# Side-chain substitutions in a minibinder against pyrophosphatase PpaX

The target is pyrophosphatase PpaX.

Target sequence: MNRAALFDVDGTLADTNHLHVVCWWEALRQAGHDVAMHDIHRAIGLPGEDLLAHLLGDDRDTSEDDGLSAAHTTLYGTYFDRLPPLASAAGLLRELDRRGWRVVLVTSARGDELDALRRAVDADDAITATASSDDVDKGKPAPDPVRHALDLADAPARGAVLVGDTVWDMQAGSRADVACVGLLCGGIPRRDLEGAGARAVYRHPADLLAHLDTSPFAGHTA

Starting binder sequence: GEDGIGTFIQPDQNDPNMTNLLLTVGGWKLVFAIEVATLRKMDVDPLVKEMEEEINKHVPNVEVDVDRDARELIFRHGDREVRVSIDDLLR

Here is the predicted structure of the unmutated complex.
């Protein structure tokens, strides 16, 4: 049975959540929306349309959505050459690959953004596949991206572990019947990650790496 | 000192018929989504007028112009000027 290690990228492998917060804040501000950065932070990880619905409401002027999303992406593009990895992110992926896990990224990023994130993480030699949001009808917290990642890894849900930093990750994994690990480095409290389905919680990639043998990854040694 | 005028160009990753210009001026970061067809036809007078109006909602006394011979959009604020190549926007 194949084993899959499924990884979110923003806030999990790359320290990029607050860059997204500032870029959404600028995009929203340009359009006359005064949205608190704390609220934007809690919405990071949702697909752009769902993020806007979350922050502005379902009854918002949806004709603005494409412009707001383009503004966010364009502002974020100014950082592509300097996205910071989280410490030991590459090492964690390489160690899981060495242990026989198929490593699959599960991300809304694509094109130049995905290229920038992969450069920042710098572990392409250990990554089997990337599940892009373009390949599915529904983004997190729907299970669709996680199920797509399982298909790419040719692995069953019971042979997989999802690592993410948001409640949306935990919900998506749980809905796909995948064991979920939460990381605190994305800024979401432990209680919220556990309440959304995290089976275990670690501070950041280095902490998970140091404790792999007692983590949900240890239970899949087959 | 005072902030200058900054520009950044990114083709739209979701719509090949669009390109995006980030303008930084007067403490604002303003993104303009521009139709590629408008730039290719050099049908830019309405675009320039719309950009100037939108910018001035936030930052007064910004002028937007086009140099058709150079194929450049021109942004002026005070004694500062930045030129953006239309060919770069189309790349």
């Amino acid at each position: 049975m194949n084993r899959a290690a499924l990884f979110d990228v923003d806030g999990t492998l790359a320290d990029t959540n607050h860059l997204h917060v500032v870029c959404w804040w600028e995009a929203l501000r340009q359009a006359g929306h005064d949205v608190a950065m704390h609220d934007i932070h809690r919405a990071i990880g949702l697909p752009g349309e769902d993020l806007l619905a979350h922050l502005l409401g379902d009854d918002r002027d949806t004709s603005e959505d494409d412009g707001l999303s383009a503004a966010h992406t364009t502002l974020y593009g100014t950082y592509f050459d300097r996205l910071p990895p989280l410490a030991s992110a590459a090492g964690l992926l390489r160690e899981l690959d060495r242990r026989g896990w198929r490593v699959v990224l599960v991300t809304s990023a694509r094109g130049d953004e995905l290229d920038a994130l992969r450069r920042a993480v710098d572990a392409d030699d250990a990554i089997t596949a990337t599940a892009s949001s373009d390949d599915v009808d529904k983004g997190k917290p729907a299970p669709d991206p996680v199920r797509h990642a399982l298909d790419l890894a040719d692995a069953p849900a019971r042979g997989a572990v999802l690592v993410g930093d948001t409640v949306w990750d935990m919900q998506a994994g749980s809905r796909a019947d995948v064991a979920c690990v939460g990381l605190l480095c994305g800024g979401i409290p432990r209680r919220d990650l556990e309440g959304a389905g995290a089976r275990a919680v670690y501070r950041h990639p280095a902490d998970l790496l140091a404790h792999l043998d007692t983590s949900p990854f240890a239970g899949h040694t087959a | 000192g005072e902030d200058g005028i900054g520009t950044f160009i990114q083709p739209d990753q979701n719509d090949p018929n669009m390109t995006n210009l980030l303008l930084t001026v007067g403490g604002w970061k303003l993104v303009f989504a521009i139709e590629v067809a408008t730039l290719r036809k050099m049908d830019v007078d309405p675009l320039v007028k719309e950009m100037e109006e939108e910018i001035n909602k936030h930052v007064p006394n910004v002028e937007v112009d086009v140099d058709r011979d150079a194929r450049e959009l021109i942004f002026r604020h005070g004694d500062r000027e930045v030129r953006v190549s239309i060919d770069d926007l189309l790349r």

All structures and binding effects described here are computed predictions, not measurements.

## Gln13Met

The binder's Gln13, in a loop, hydrogen-bonds to the backbone of target Asp112. If it becomes methionine, binding is likely to be poorer than with the parent sequence, the best design so far. No reliable complex is predicted, perhaps because methionine lacks the amide that makes this bond.

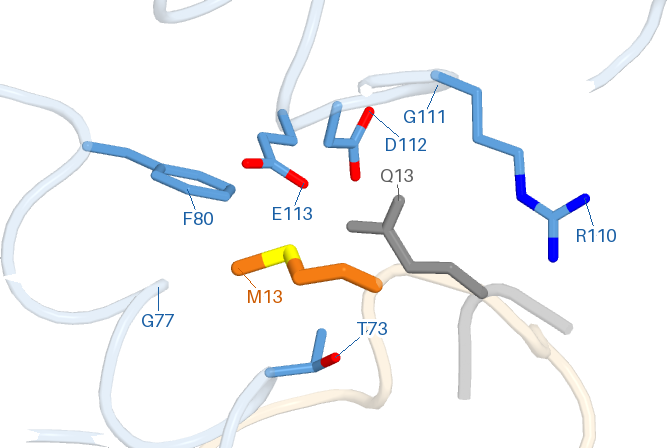
Gln13Met near target Thr73, Arg110 and Asp112, with the old side chain gray, the new one orange and target residues blue. Throughout, dashed lines are the polar contacts of just the one model drawn; the text goes by what most predictions agree on, which may be fewer bonds.

## Leu22Tyr

Leu22, on the binder's second strand, rests against target Leu75. Tyrosine here seems to diminish predicted affinity. The binder's placement becomes uncertain, suggesting that a large, rigid ring fits this spot less well than leucine.

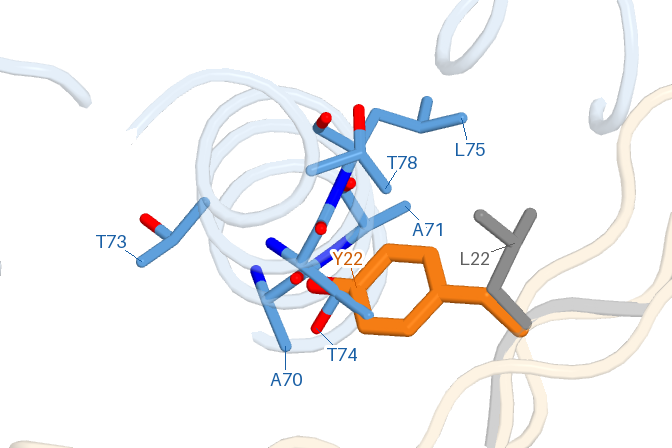
Leu22Tyr laid onto the parent's pose, near target Thr74, Leu75 and Thr78.

## Leu22Glu

This design puts glutamate at the same contact with target Leu75. The substitution probably leaves the binder binding much less tightly, and no dependable pose emerges. A carboxylate is costly to strip of water, and a neighboring leucine offers nothing in return.

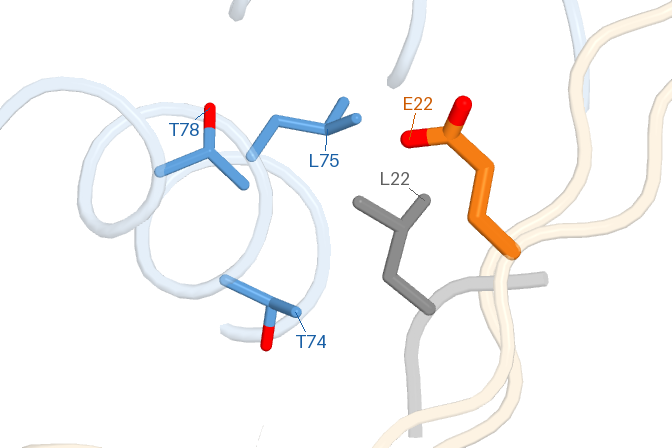
Leu22Glu beside target Thr74, Leu75 and Thr78.

## Lys49Glu

Lys49, in the binder's second helix, has no lasting contact with the target. If its charge is reversed with glutamate, binding is likely to be comparable. Glu49 also stays clear of the target, which may explain the indifference. The parent sequence is retained.

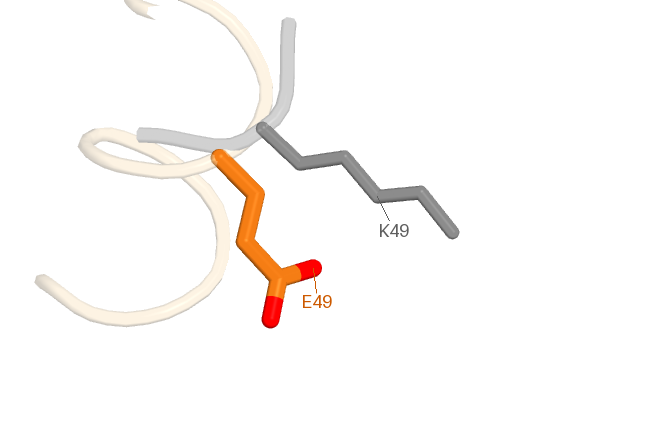
Lys49Glu, with no target residue close enough to draw.

## Lys29Leu and Val31Ile

Both positions lie on the binder's third strand. Lys29 lies against target Glu26 and Leu75, while Val31 touches target Ala71, Thr74 and Leu75 and forms a backbone hydrogen bond with Gln30. Together, leucine and isoleucine seem to diminish predicted affinity greatly, and the complex cannot be modelled with confidence. Either losing the charge near Glu26 or crowding the valine site could be responsible.

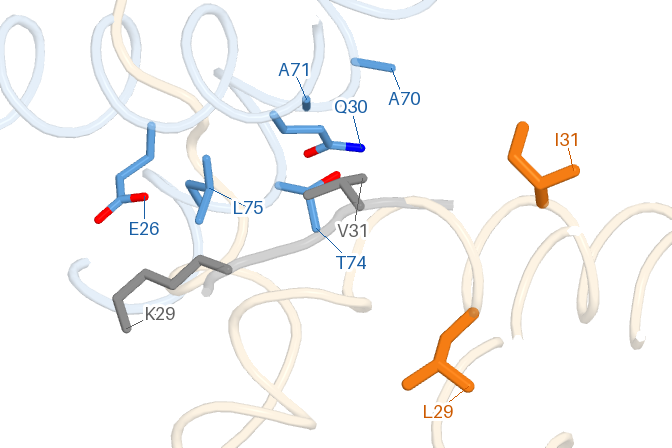
Lys29Leu and Val31Ile laid onto the parent's pose, near target Glu26, Gln30, Ala71 and Leu75.

## Phe8Met

Phe8, on the binder's first strand, covers target Thr74, Gly77 and Thr78. Methionine probably leaves the binder binding about as tightly. Met8 reaches only Thr78, and binder Leu22 and Lys29 lose their respective contacts with Leu75 and Glu26. These losses do not account for the unchanged outcome, though a flexible nonpolar chain may be an adequate stand-in for the ring. The parent keeps phenylalanine.

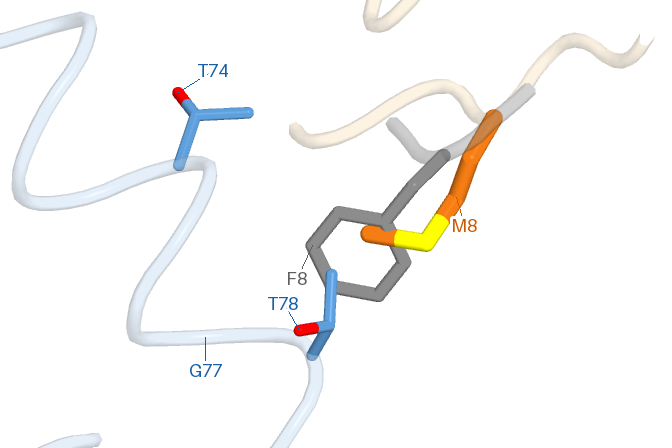
Phe8Met beside target Thr74, Gly77 and Thr78.

## Leu22Met and Lys29Phe

The binder's Leu22 and Lys29 both touch target Leu75, and Lys29 also meets Glu26. If they become methionine and phenylalanine, binding is likely to be much poorer. No convincing pose is found. Both replacements are hydrophobic, so nonpolar character alone appears insufficient around Leu75, although their separate effects are unknown.

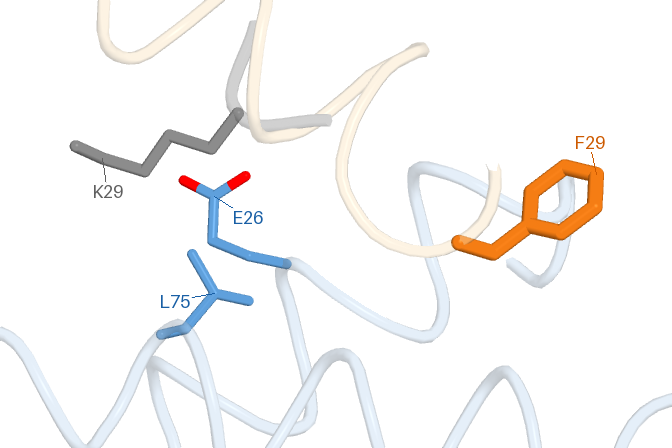
Lys29Phe laid onto the parent's pose, near target Glu26 and Leu75.

## Asp12Val, Gln13Arg, Asn14Glu and Val31Leu

In the binder's loop, Asp12 grazes target Ala70, Gln13 bonds to the Asp112 backbone, and Asn14 hydrogen-bonds to Arg110. Binder Val31 sits against Ala71, Thr74 and Leu75. Replacing all four seems to diminish predicted affinity sharply, leaving no trustworthy complex. Disturbed loop bonds or extra bulk at position 31 could each contribute.

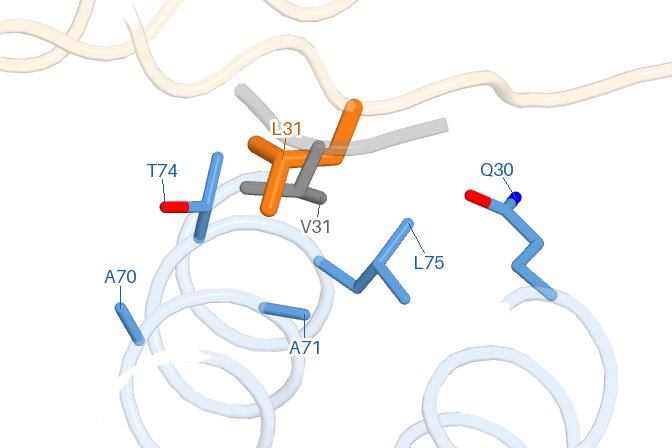
Val31Leu among target Gln30, Ala71, Thr74 and Leu75.

## Ala33Arg

Ala33, on the binder's third strand, makes no persistent target contact. Arginine probably leaves the binder binding much more tightly. Arg33 brushes target Asp66, Gly67 and Ala70, and binder Gln13 gains contact with Thr73. The long, positive side chain may reach surface that alanine cannot and complement Asp66, although no salt bridge is modelled. This design becomes the parent sequence.

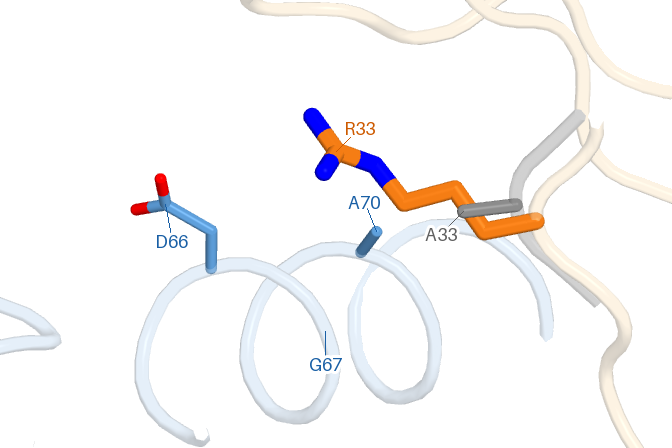
Ala33Arg near target Asp66, Gly67 and Ala70.

## Val31Asp

Binder Val31 nestles against target Ala71, Thr74 and Leu75 while its backbone bonds to Gln30. If aspartate takes its place, binding is likely to be far poorer. The prediction settles on no reliable pose. Aspartate would bring a charge into a largely nonpolar patch, and it also favors strand structure less than valine does.

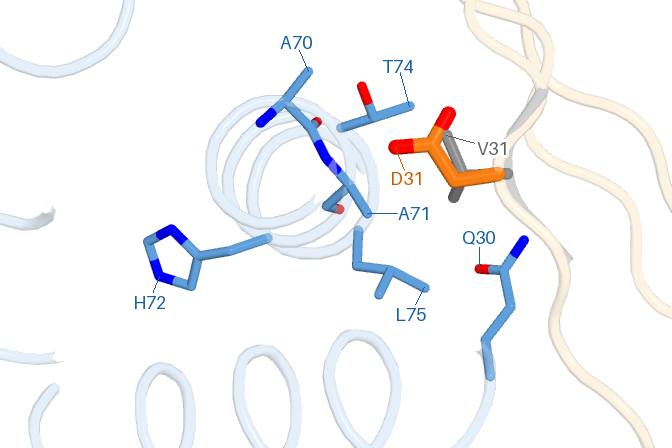
Val31Asp laid onto the parent's pose, near target Gln30, Ala71, Thr74 and Leu75.

## Gln10Ser and Asn14Asp

Gln10, on the binder's first strand, touches target Thr74, and binder Asn14 hydrogen-bonds to Arg110. Serine and aspartate together seem to enhance predicted affinity. Ser10 still meets Thr74, while Asp14 forms a salt bridge with Arg110. Adding a complementary charge with little change in shape is a plausible explanation, but neither substitution is tested alone. Both pass into the parent sequence.

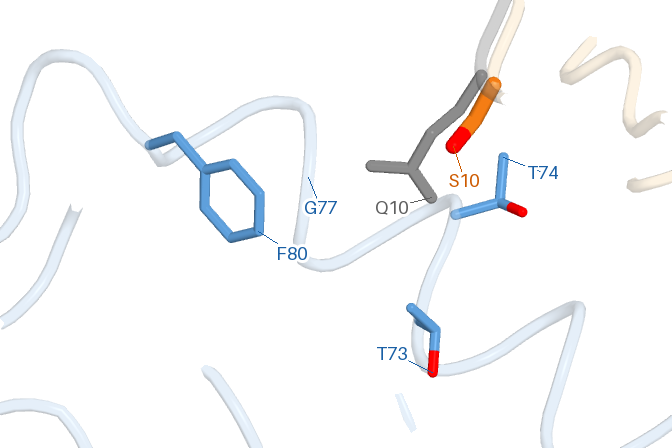
Gln10Ser near target Thr73, Thr74 and Gly77.

## Gly4Glu, Leu30Ile, Asp45Gly and Glu54Arg

Binder Leu30, on the third strand, rests on target Gln30, which Glu54 in the second helix only grazes. Gly4 in a loop and Asp45 in that helix make no steady target contact. The four substitutions probably leave the binder binding more tightly.

Ile30 and Arg54 touch Gln30 lightly, Glu4 and Gly45 remain out of contact, and Ser10 loses its contact with Thr74. Meanwhile, the backbone of binder Lys29 gains a hydrogen bond to target Gln30, and binder His58 gains one to that residue's backbone. A small shift in seating may explain the gain, which cannot be assigned to any one substitution. All four are carried forward.

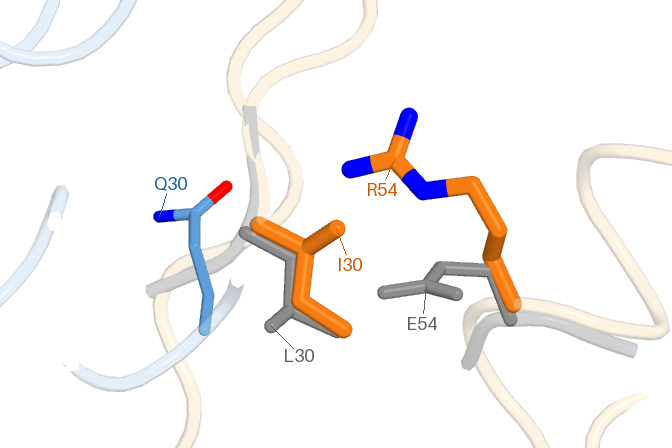
Leu30Ile and Glu54Arg beside target Gln30.

## Phe8Gln and Leu22Tyr

Binder Phe8 covers target Thr74, Gly77 and Thr78, and Leu22 meets Leu75. If they become glutamine and tyrosine, binding is likely to be much poorer. The pose is no longer well defined. Tyrosine was already unfavorable alone, and a polar amide at position 8 may remove further nonpolar packing.

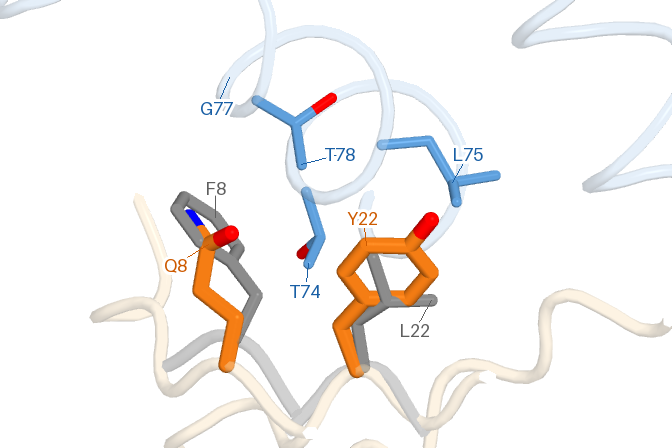
Phe8Gln and Leu22Tyr near target Thr74, Leu75, Gly77 and Thr78.

## Lys29Leu

Binder Lys29 now combines contacts to target Glu26 and Leu75 with a backbone bond to Gln30. Leucine alone seems to diminish predicted affinity greatly. Leu29 preserves all these contacts, so they do not explain the decline. Lysine may suit the site because its hydrocarbon stem can lie against Leu75 while its charge complements Glu26. That would also fit the earlier designs carrying leucine or phenylalanine here.

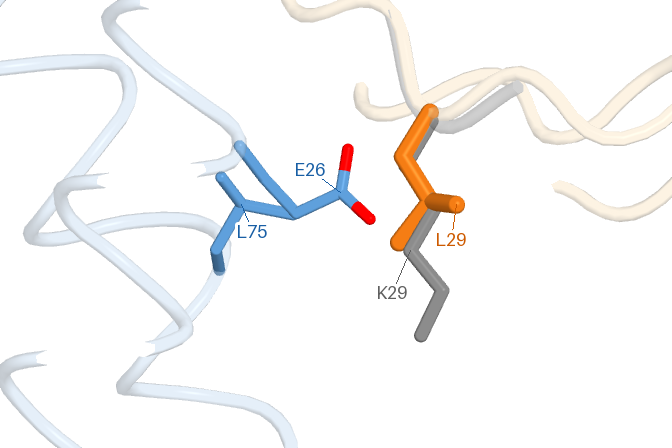
Lys29Leu beside target Glu26 and Leu75.

## Phe8Val and Arg33Glu

In the parent, Phe8 spans target Thr74, Gly77 and Thr78, and Arg33 rests on target Ala70. Valine and glutamate probably leave the binder binding far less tightly. Val8 loses steady contact, and Glu33 only skims Asp66, Gly67 and Ala70. Binder Ser10 regains Thr74, while Gln13 trades Thr73 for Asp112. Valine may be too short and glutamate may be repelled by Asp66, but the two effects cannot be separated.

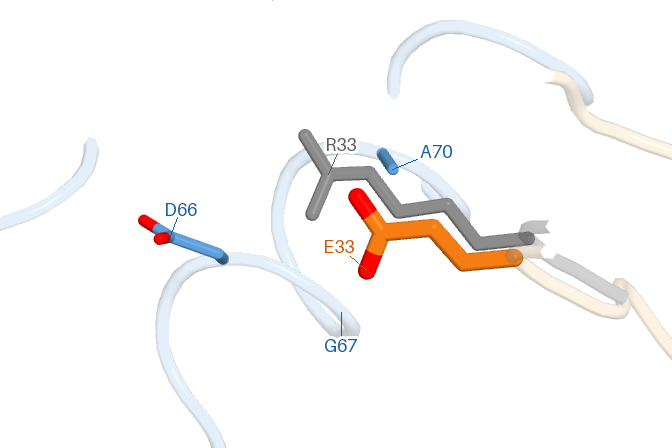
Arg33Glu near target Asp66, Gly67 and Ala70.

## Leu22Lys

This design replaces binder Leu22, the partner of target Leu75, with lysine. With this substitution, binding is likely to be much poorer, and no credible complex is obtained. Since both charges and tyrosine fare poorly here, the site appears to prefer a compact, nonpolar side chain.

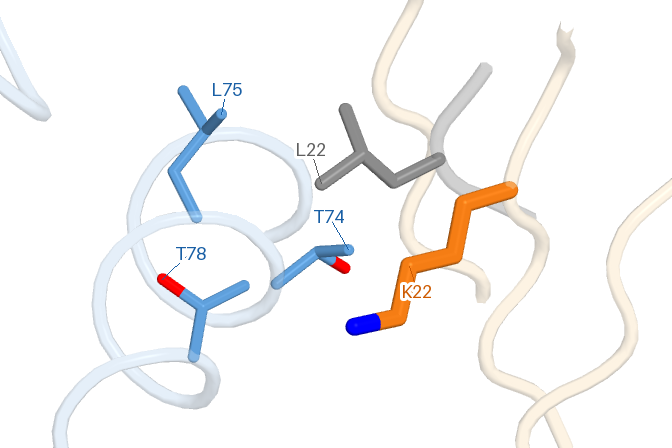
Leu22Lys beside target Thr74, Leu75 and Thr78.

## Gln13Asn, Asp14Lys, Leu22Tyr and His58Gln

Binder Gln13 touches target Thr73, Asp14 pairs with Arg110, Leu22 meets Leu75, and His58 lies against Gln30 and bonds to its backbone. The four substitutions seem to diminish predicted affinity severely, leaving the binder's position unresolved. Lys14 would put a positive charge beside Arg110, but the design also carries the unfavorable Tyr22, so no single cause is established.

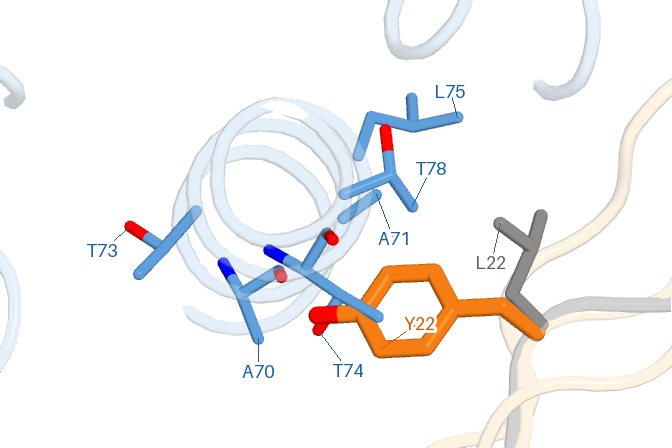
Leu22Tyr laid onto the parent's pose, near target Ala71, Thr74 and Leu75.

## Asp14Gln, Leu22Trp, Trp28Tyr and Val31Leu

Binder Asp14 pairs with target Arg110, and Trp28, on the third strand, lies against target Arg29. Binder Leu22 and Val31 share target Leu75. Replacing all four probably leaves the binder binding much less tightly, and no firm pose is predicted. Losing the salt bridge, shrinking the ring at position 28 and crowding Leu75 are all possible causes.

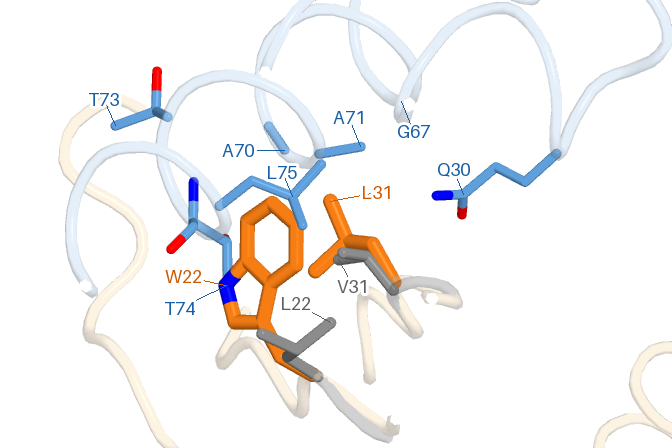
Leu22Trp and Val31Leu near target Ala71, Thr74 and Leu75.

## What the predictions favor against PpaX

The best design carries Gly4Glu, Gln10Ser, Asn14Asp, Leu30Ile, Ala33Arg, Asp45Gly and Glu54Arg. Its interface is modelled with confidence, and it is predicted to bind far better than the starting binder.

Final binder sequence: GEDEIGTFISPDQDDPNMTNLLLTVGGWKIVFRIEVATLRKMDVGPLVKEMEERINKHVPNVEVDVDRDARELIFRHGDREVRVSIDDLLR

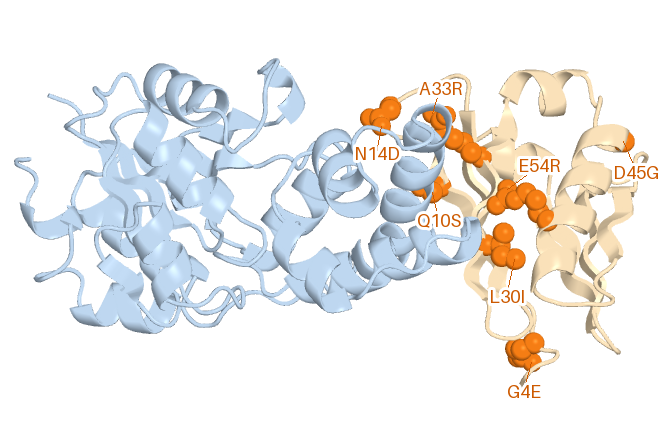
The final complex, with the target pale blue, the binder pale orange and the side chains that differ from the start shown as orange spheres.

The predictions favor compact nonpolar side chains against the target helix bearing Ala71, Thr74 and Leu75, supplied by binder Leu22 and Val31. Charge at either position is disfavored, as is tyrosine at 22. Larger aliphatic residues at 31 appear only in unfavorable combinations, so their individual cost is uncertain. Position 8 accepts phenylalanine or methionine, suggesting a need for nonpolar reach toward target Thr78.

Around this patch, the predictions favor complementary charges: binder Lys29 near target Glu26, Arg33 near Asp66 and Ala70, and Asp14 against Arg110. Evidence is most direct for Lys29 and Arg33, each tested by a single substitution. Gln13 is preferred to methionine.

Backbone hydrogen bonds from binder Lys29 and Val31 hold target Gln30, joined by the His58 side chain. Binder Trp28 against target Arg29 and Asn20 against Thr74 complete the modelled interface, though neither is tested alone. The changes to avoid are those that crowd or charge the Leu75 patch, or trade the surrounding polar partners for hydrophobic ones.